User: The target is a nuclear transport factor 2 family protein from Alphaproteobacteria.

Target sequence: MTDRNETTQLLEALEYRRVAALVAGDGAALDLLLHDGLVFSHTDGRVDDKPAYLARIRSGAVRYFDAVHVVRQVRVIADAAVVLAHLTMQAELADGLRQLNVVTLTVWAHAEGRWQMMAHQPTVVDVRPDDA

Starting nanobody, numbered sequentially: QVQLVESGGGLVQAGGSLRLSCTASGRNFEVLRMAWFRQAPGKEREFLATVNFITGTTYYMDSVKGRFTISRDKGKNTVYLQMDSLKPEDTAVYYCTAAVINGRLREYWGQGTQVTVSS

Modelled complex:
Amino acid sequence: MTDRNETTQLLEALEYRRVAALVAGDGAALDLLLHDGLVFSHTDGRVDDKPAYLARIRSGAVRYFDAVHVVRQVRVIADAAVVLAHLTMQAELADGLRQLNVVTLTVWAHAEGRWQMMAHQPTVVDVRPDDA
Amino acid sequence: QVQLVESGGGLVQAGGSLRLSCTASGRNFEVLRMAWFRQAPGKEREFLATVNFITGTTYYMDSVKGRFTISRDKGKNTVYLQMDSLKPEDTAVYYCTAAVINGRLREYWGQGTQVTVSS
């Protein structure tokens, strides 16, 4: 029980560190958190591997800011974990600012004494005018 | 709309204690996380502590770890900050913030409550 609670708390913290590193543009911190086999899906359907993903951050091709991030659920099964989170943030690209409003599902793998994110899948949250 | 109201600030002697509270009110919302920040005159706003209302996970900045305790009451949509062993350096306006969902994720801020620690 204590070990499972500690693992879920660790994974929640790691997910927050990932988005904090993203907002800071900290490619070195992201490199440590990302599995070499990373599959990173974007809201527009583009899929990056780890080198492509890090290159975009390191080059400044995209910058993120104003993140609001809350983990909703962590489920650990053997050496894998699934993290469900709510995330909003702004992305600055060459052609302007974009608001991201997503629910993310991330998959984390435990190997060599640490957890690293192996997969990322967002679902876009579409807010109706009468909910605003 | 969701509104946050802080309370519990005031004047206290160094070494003393204060307990801040912050309540979220409104319609058709769920509080996901609440946190405390502070801002001293002439300084940038500083994050202090956060609590996830769903998972119960807490975080503290090193500067307040061991002296400040964050807690929540889910039924009242209320977060608390117990501040012990207060120092003059803790003098600031303390702000409550909440990540809330009511169809979309939004962050709300309170108006702040003054804490003054005299030497």
């Amino acid at each position: 029980m204590t070990d499972r609670n500690e693992t879920t708390q660790l994974l929640e913290a790691l997910e927050y560190r990932r988005v904090a590193a993203l907002v800071a543009g900290d490619g070195a911190a992201l490199d440590l958190l990302l599995h070499d086999g990373l599959v990173f899906s974007h809201t527009d359907g583009r899929v990056d591997d780890k080198p492509a993903y890090l290159a975009r951050i390191r080059s400044g091709a995209v910058r993120y800011f104003d993140a609001v991030h809350v983990v909703r659920q962590v489920r650990v099964i053997a050496d894998a974990a699934v993290v469900l989170a709510h995330l909003t943030m702004q992305a600055e690209l060459a052609d302007g600012l974009r608001q991201l409003n997503v629910v993310t599902l991330t998959v984390w793998a435990h190997a060599e004494g640490r957890w690293q994110m192996m997969a990322h899948q967002p679902t876009v949250v579409d807010v109706r005018p009468d909910d605003a | 709309q969701v509104q946050l109201v802080e309370s519990g600030g005031g004047l206290v002697q160094a070494g003393g204690s204060l307990r801040l509270s912050c309540t979220a009110s409104g319609r058709n919302f769920e509080v996901l996380r609440m946190a405390w920040f502070r801002q001293a005159p002439g300084k940038e706003r500083e994050f202090l502590a956060t609590v996830n209302f769903i998972t119960g996970t807490t975080y503290y900045m090193d500067s307040v770890k061991g002296r400040f305790t964050i807690s929540r009451d889910k039924g009242k949509n209320t977060v608390y900050l117990q501040m012990d062993s207060l120092k003059p350096e803790d003098t600031a306006v303390y702000y409550c913030t909440a990540a809330v969902i009511n169809g979309r994720l939004r962050e709300y801020w309170g108006q702040g409550t003054q804490v003054t620690v005299s030497s």

Advisor: All structures and outcomes here come from a predictive model, and none from binding measurements.

User: What happens when the nanobody takes N52K and I101F together?

Advisor: The pair is predicted to be very harmful. In the parent, Asn52 in CDR2 hydrogen bonds to the target's Glu12 and Tyr16 and to the backbone of its Val71, while Ile101 in CDR3 only grazes the target's His86. The candidate has no reliable placement, so its contacts are unknown. A long lysine may not fit where the compact amide sits, but the mutations' effects cannot be separated.

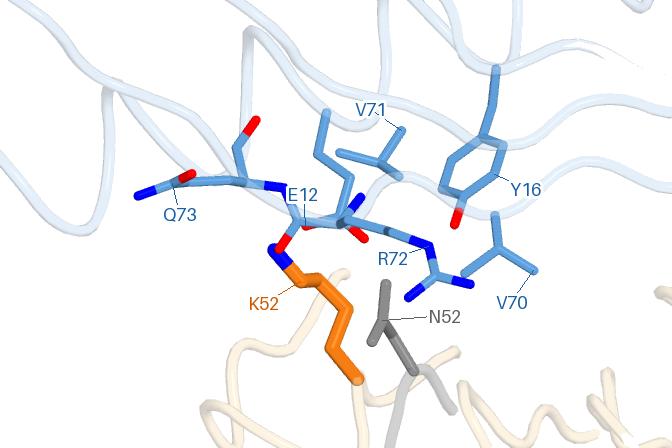
N52K near target Glu12, Tyr16 and Val71, with the old side chain gray, the new one orange and target residues blue. Only one of the repeated predictions is pictured each time, with dashes for its possible hydrogen bonds; some don't hold up in repeat predictions, and the text doesn't count them.

User: What about L105Y in CDR3?

Advisor: By the model, this candidate is much less likely to bind. The parent's Leu105 rests against Val68, His86 and Thr88 on the target's strands. With tyrosine, no convincing complex emerges, perhaps because the ring and its hydroxyl need more room than this patch offers.

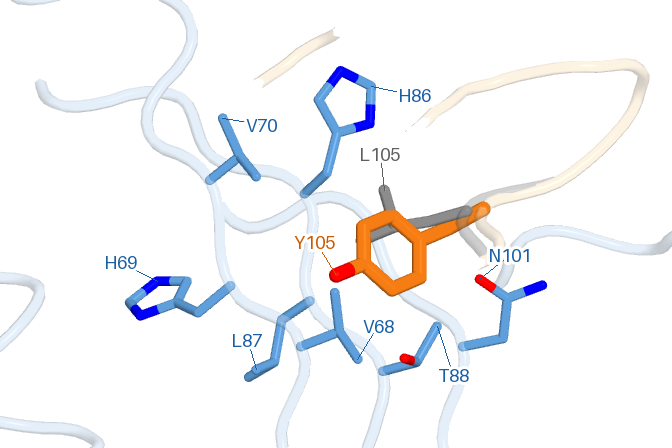
L105Y overlaid on the parent's pose, near target Val68, His86 and Thr88.

User: And L105I?

Advisor: That mutation is predicted to be harmless, with no real gain. Isoleucine keeps leucine's contacts with the target's Val68, His86 and Thr88 and also reaches its Leu87. The patch appears to accept an aliphatic side chain of this size with either branching pattern. The parent keeps Leu105.

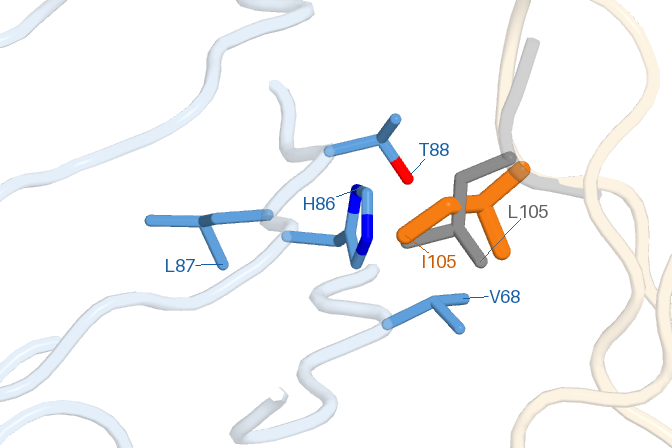
L105I with target Val68, His86, Leu87 and Thr88.

User: How does N52G fare alongside G103K?

Advisor: Together they are predicted to be strongly harmful. Glycine removes the amide that bonds to the target's Glu12, Tyr16 and Val71. In CDR3, lysine replaces a glycine that just brushes the target's Val125 and Val127. The model cannot place this candidate with confidence. Losing the hydrogen bonds is a plausible cause, though the lysine may contribute.

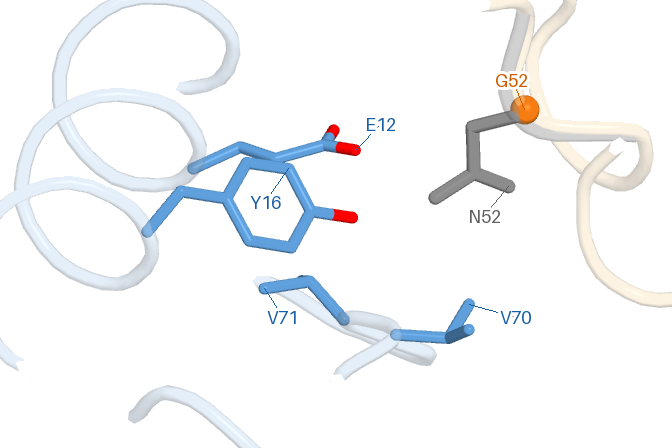
N52G overlaid on the parent's pose, near target Glu12, Tyr16 and Val71.

User: What does N52H do alone?

Advisor: It leaves the nanobody far less likely to bind, by the model, and its position on the target becomes uncertain. Histidine can donate and accept hydrogen bonds, but its ring is larger than asparagine's amide and presents those groups differently. Bridging the target's Glu12, Tyr16 and Val71 backbone probably takes exact geometry as well as polarity.

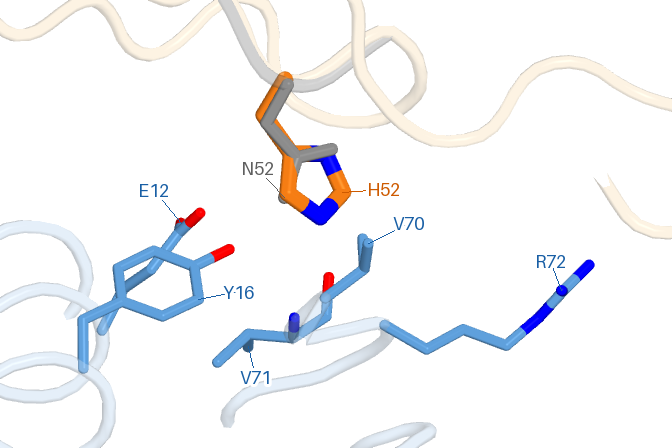
N52H overlaid on the parent's pose, near target Glu12, Tyr16 and Val71.

User: What is the effect of L32Y in CDR1?

Advisor: The predicted effect is very harmful. The parent's Leu32 lies against the target's Val70 and His86, beside the patch that the nanobody's Leu105 covers. The tyrosine candidate yields no trustworthy arrangement, which suggests that this spot also has little room for a bulky ring.

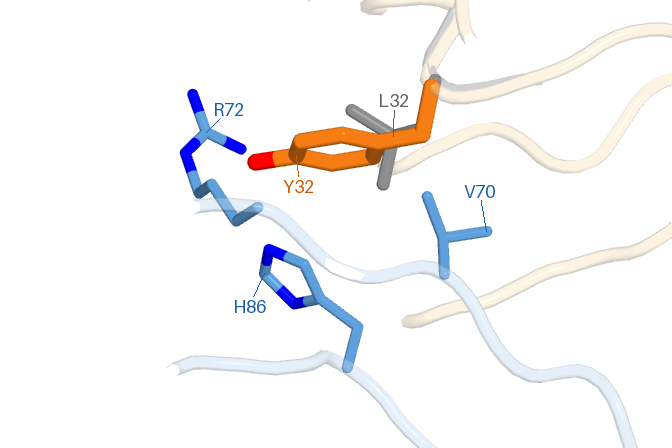
L32Y overlaid on the parent's pose, near target Val70, Arg72 and His86.

User: How about I54T in CDR2?

Advisor: This candidate is about as likely to bind as the parent, by the model. Ile54 leans on the target's Arg72, whereas threonine hydrogen bonds to that residue's backbone. The nanobody's Leu105 also picks up contact with target Val70. A polar contact seems to replace a nonpolar one at roughly equal value, and Ile54 stays.

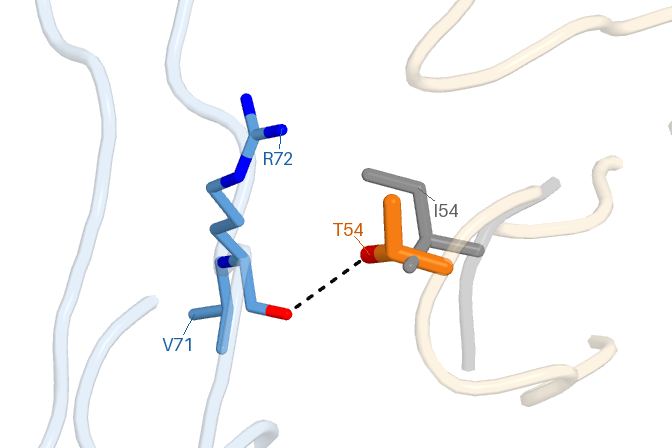
I54T beside target Val71 and Arg72.

User: What comes of T57I, in the same loop?

Advisor: It is predicted to be harmless, but no improvement. Thr57 touches and hydrogen bonds to Glu12 on the target's helix. Isoleucine loses the bond but lies against both Gln9 and Glu12 there, so surface contact can apparently stand in for the hydroxyl. The parent is unchanged.

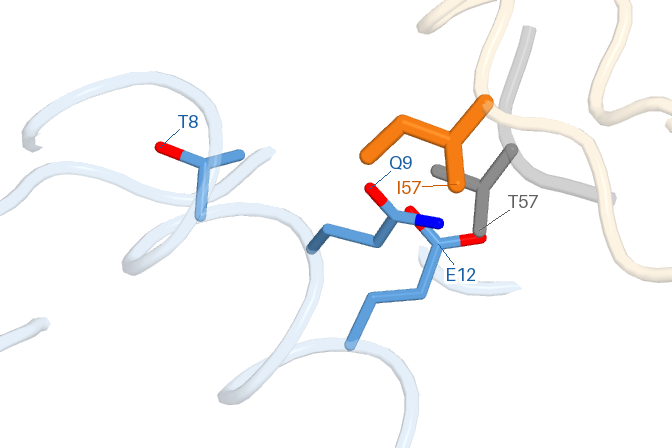
T57I with target Thr8, Gln9 and Glu12.

User: What does R104F do in CDR3?

Advisor: The mutation is predicted to be helpful. Arg104 contacts only the target's Val127, while phenylalanine spreads across its Thr88, Gln99, Asn101 and Val127. The neighboring Leu105 of the nanobody also gains a backbone hydrogen bond to target Thr88. A flat, uncharged ring probably covers this surface better than a flexible, charged chain. This candidate becomes the parent.

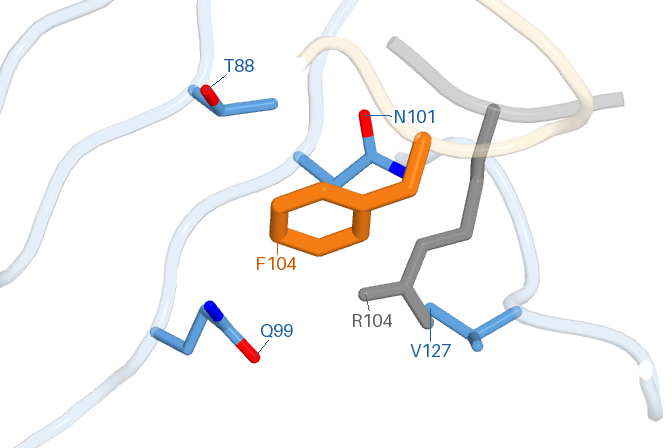
R104F with target Thr88, Gln99, Asn101 and Val127.

User: And T57Y on that parent?

Advisor: By the model, it makes the nanobody much more likely to bind. Threonine reaches only the target's Gln9 and Glu12, but tyrosine extends along the helix to Ala13 and Tyr16 as well. The nanobody's Thr55 also settles against target Glu12. The broader coverage seems to outweigh losing the hydrogen bonds from nanobody Thr57 to target Glu12 and from nanobody Arg33 to the target's His69 backbone. Tyr57 is carried forward.

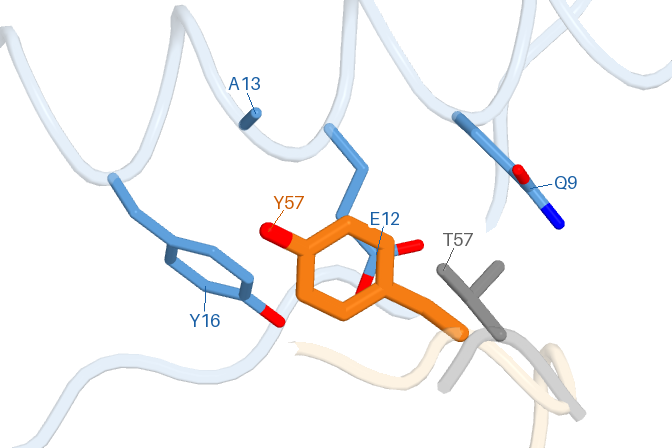
T57Y with target Gln9, Glu12, Ala13 and Tyr16.

User: What if Y57R and F104W are combined?

Advisor: The combination is predicted to be highly harmful. Arg57 touches the target's Gln9 and forms a salt bridge with its Glu12, but gives up Ala13 and Tyr16. Trp104 contacts target Thr88, Gln99 and Asn101, where the parent's phenylalanine now meets Asn101 and Val127.

Elsewhere, the nanobody's Asn52 loses its bond to target Tyr16 and its Thr55 lets go of target Glu12, although its Arg33 regains the backbone bond. The losses cluster at the helix, but this candidate cannot assign them to either mutation.

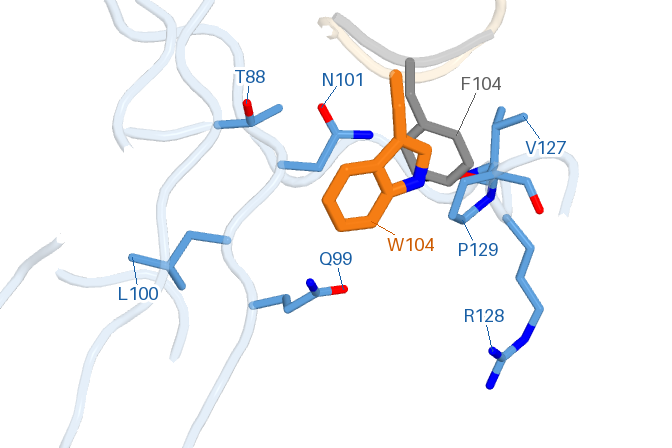
F104W near target Thr88, Gln99, Asn101 and Val127.

User: How do I101M and E107Y do, both in CDR3?

Advisor: The candidate is far less likely to bind, by the model. Methionine makes fuller contact with the target's His86 than isoleucine does, and Tyr107 touches the target's Val68 just as glutamate does. These contacts do not explain the drop, and neither mutation can be singled out.

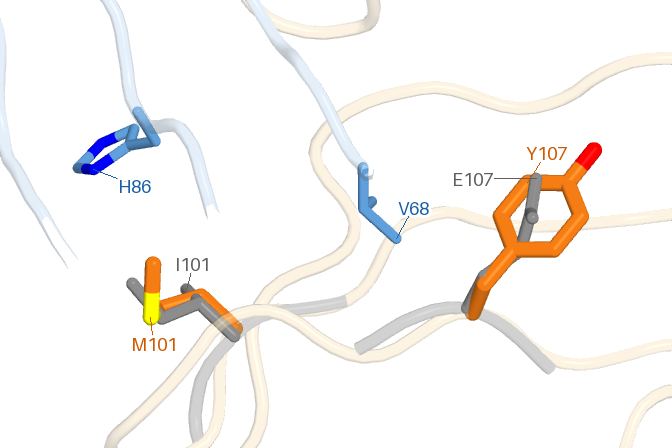
E107Y and I101M with target Val68 and His86.

User: What about Y57D?

Advisor: Aspartate here is predicted to be very harmful. It abandons tyrosine's contacts with the target's Gln9, Glu12, Ala13 and Tyr16 and puts a negative charge near Glu12. The nanobody's Thr55 also loses its hydrogen bond and packing with that glutamate. Lost coverage and repulsion probably both count.

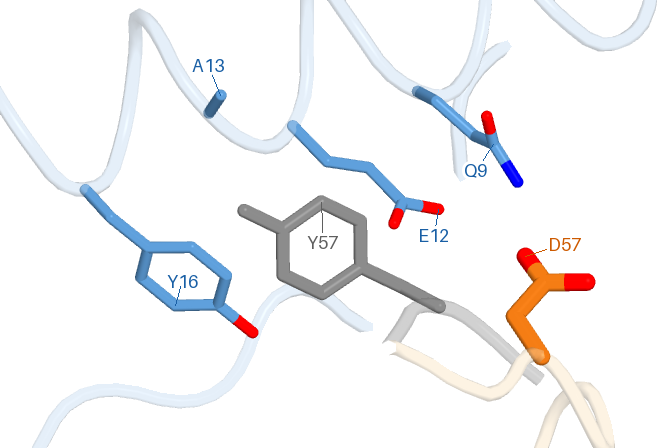
Y57D near target Gln9, Glu12, Ala13 and Tyr16.

User: And Y57R by itself?

Advisor: It too is much less likely to bind than the parent, by the model. Arginine contacts the target's Gln9 and forms a salt bridge with its Glu12, yet leaves Ala13 and Tyr16. The nanobody's Thr55 again loses target Glu12, while its Arg33 recovers the bond to the target's His69 backbone. So Y57R does large damage without F104W. Since both charges fare badly, the ring's coverage appears to matter more than charge pairing.

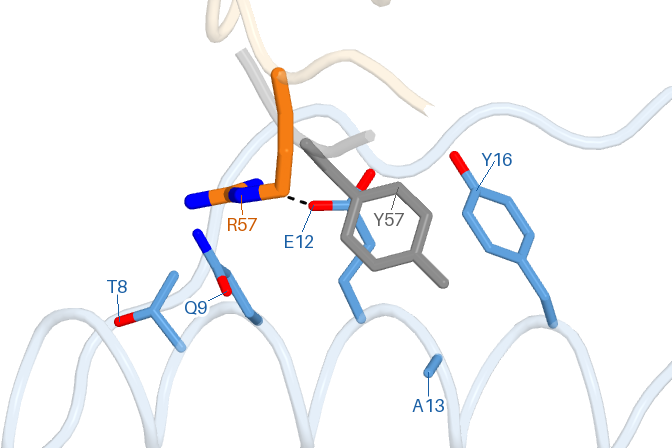
Y57R near target Gln9, Glu12, Ala13 and Tyr16.

User: What happens with T58L and G103R together?

Advisor: This pair is predicted to be helpful. Position 58 in CDR2 makes no lasting target contact as either threonine or leucine. Gly103 only skims the target's Asn101 and Val125, and the arginine replacing it sits near the target's Arg128, a like charge that would normally be unfavorable. The contacts leave the gain unexplained, and neither mutation can take the credit alone. Both enter the parent.

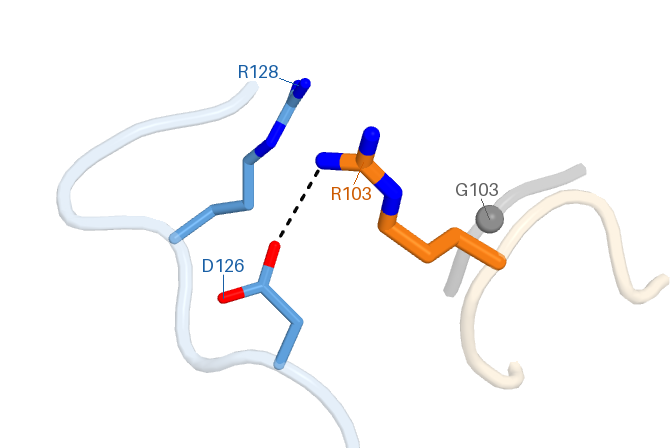
G103R near target Asp126 and Arg128.

User: What does T55Y do in CDR2?

Advisor: A strongly harmful effect is predicted. The parent's Thr55 hydrogen bonds to the target's Glu12 and nestles against both Glu12 and Arg72, where helix meets strand. The model finds no dependable placement with tyrosine, which is probably too large to hold its hydroxyl in the same spot.

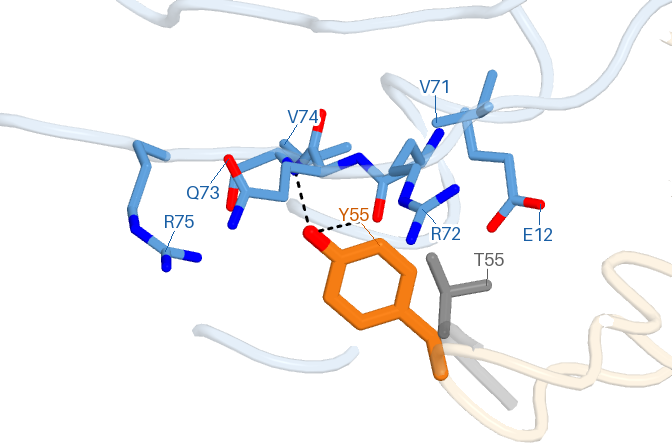
T55Y near target Glu12, Val71 and Arg72.

User: And N52V?

Advisor: By the model, valine makes the candidate far less likely to bind, with no clear way of sitting on the target. It is close to asparagine in size, but its side chain cannot hydrogen bond to the target's Glu12, Tyr16 or Val71. Taken with the histidine result, this suggests that the site needs both the size and the polarity of the amide.

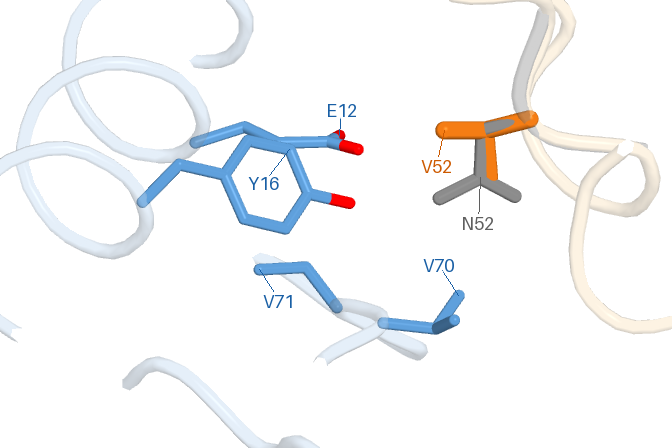
N52V overlaid on the parent's pose, near target Glu12, Tyr16 and Val71.

User: Which design comes out best overall?

Advisor: The one carrying T57Y, T58L, G103R and R104F. By the model, it is much more likely to bind than the starting nanobody, and its interface is predicted with confidence.

Final sequence: QVQLVESGGGLVQAGGSLRLSCTASGRNFEVLRMAWFRQAPGKEREFLATVNFITGYLYYMDSVKGRFTISRDKGKNTVYLQMDSLKPEDTAVYYCTAAVINRFLREYWGQGTQVTVSS

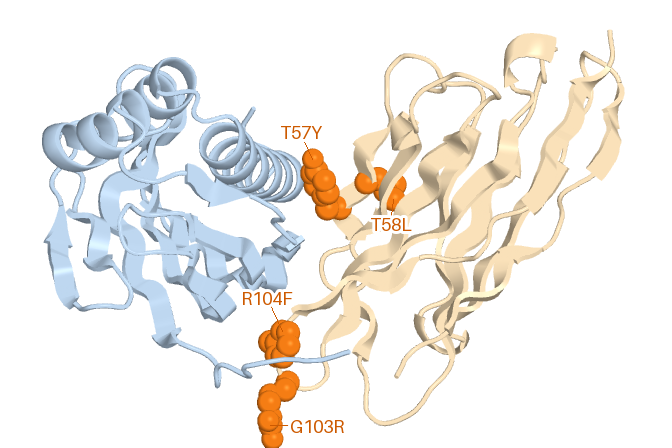
The whole final complex, with the target pale blue, the nanobody pale orange and side chains that differ from the start as orange spheres.

User: What does this target want from a binder?

Advisor: At the target's helix, the predictions favor a precise polar fit with an aromatic ring alongside. The nanobody's Asn52 links target Glu12, Tyr16 and the Val71 backbone, and every candidate replacing it fares far worse. Its Thr55 supplies a small hydroxyl-bearing side chain for target Glu12, and its Tyr57 covers the helix from Gln9 to Tyr16.

On the target's strands, they favor medium aliphatic side chains: nanobody Leu32 against target Val70 and His86, and leucine or isoleucine at nanobody position 105 against target Val68 and His86. Phenylalanine is preferred to arginine at position 104, by target Asn101. The nanobody's Glu30 keeps a salt bridge with target Arg72, though no mutation tests it, and its position 54 accepts isoleucine or threonine. Leu58 and Arg103 are supported only as a pair.

The predictions argue against tyrosine at nanobody positions 32, 55 and 105, against exchanging Tyr57 for a charged residue even when a salt bridge results, and against combining I101M with E107Y.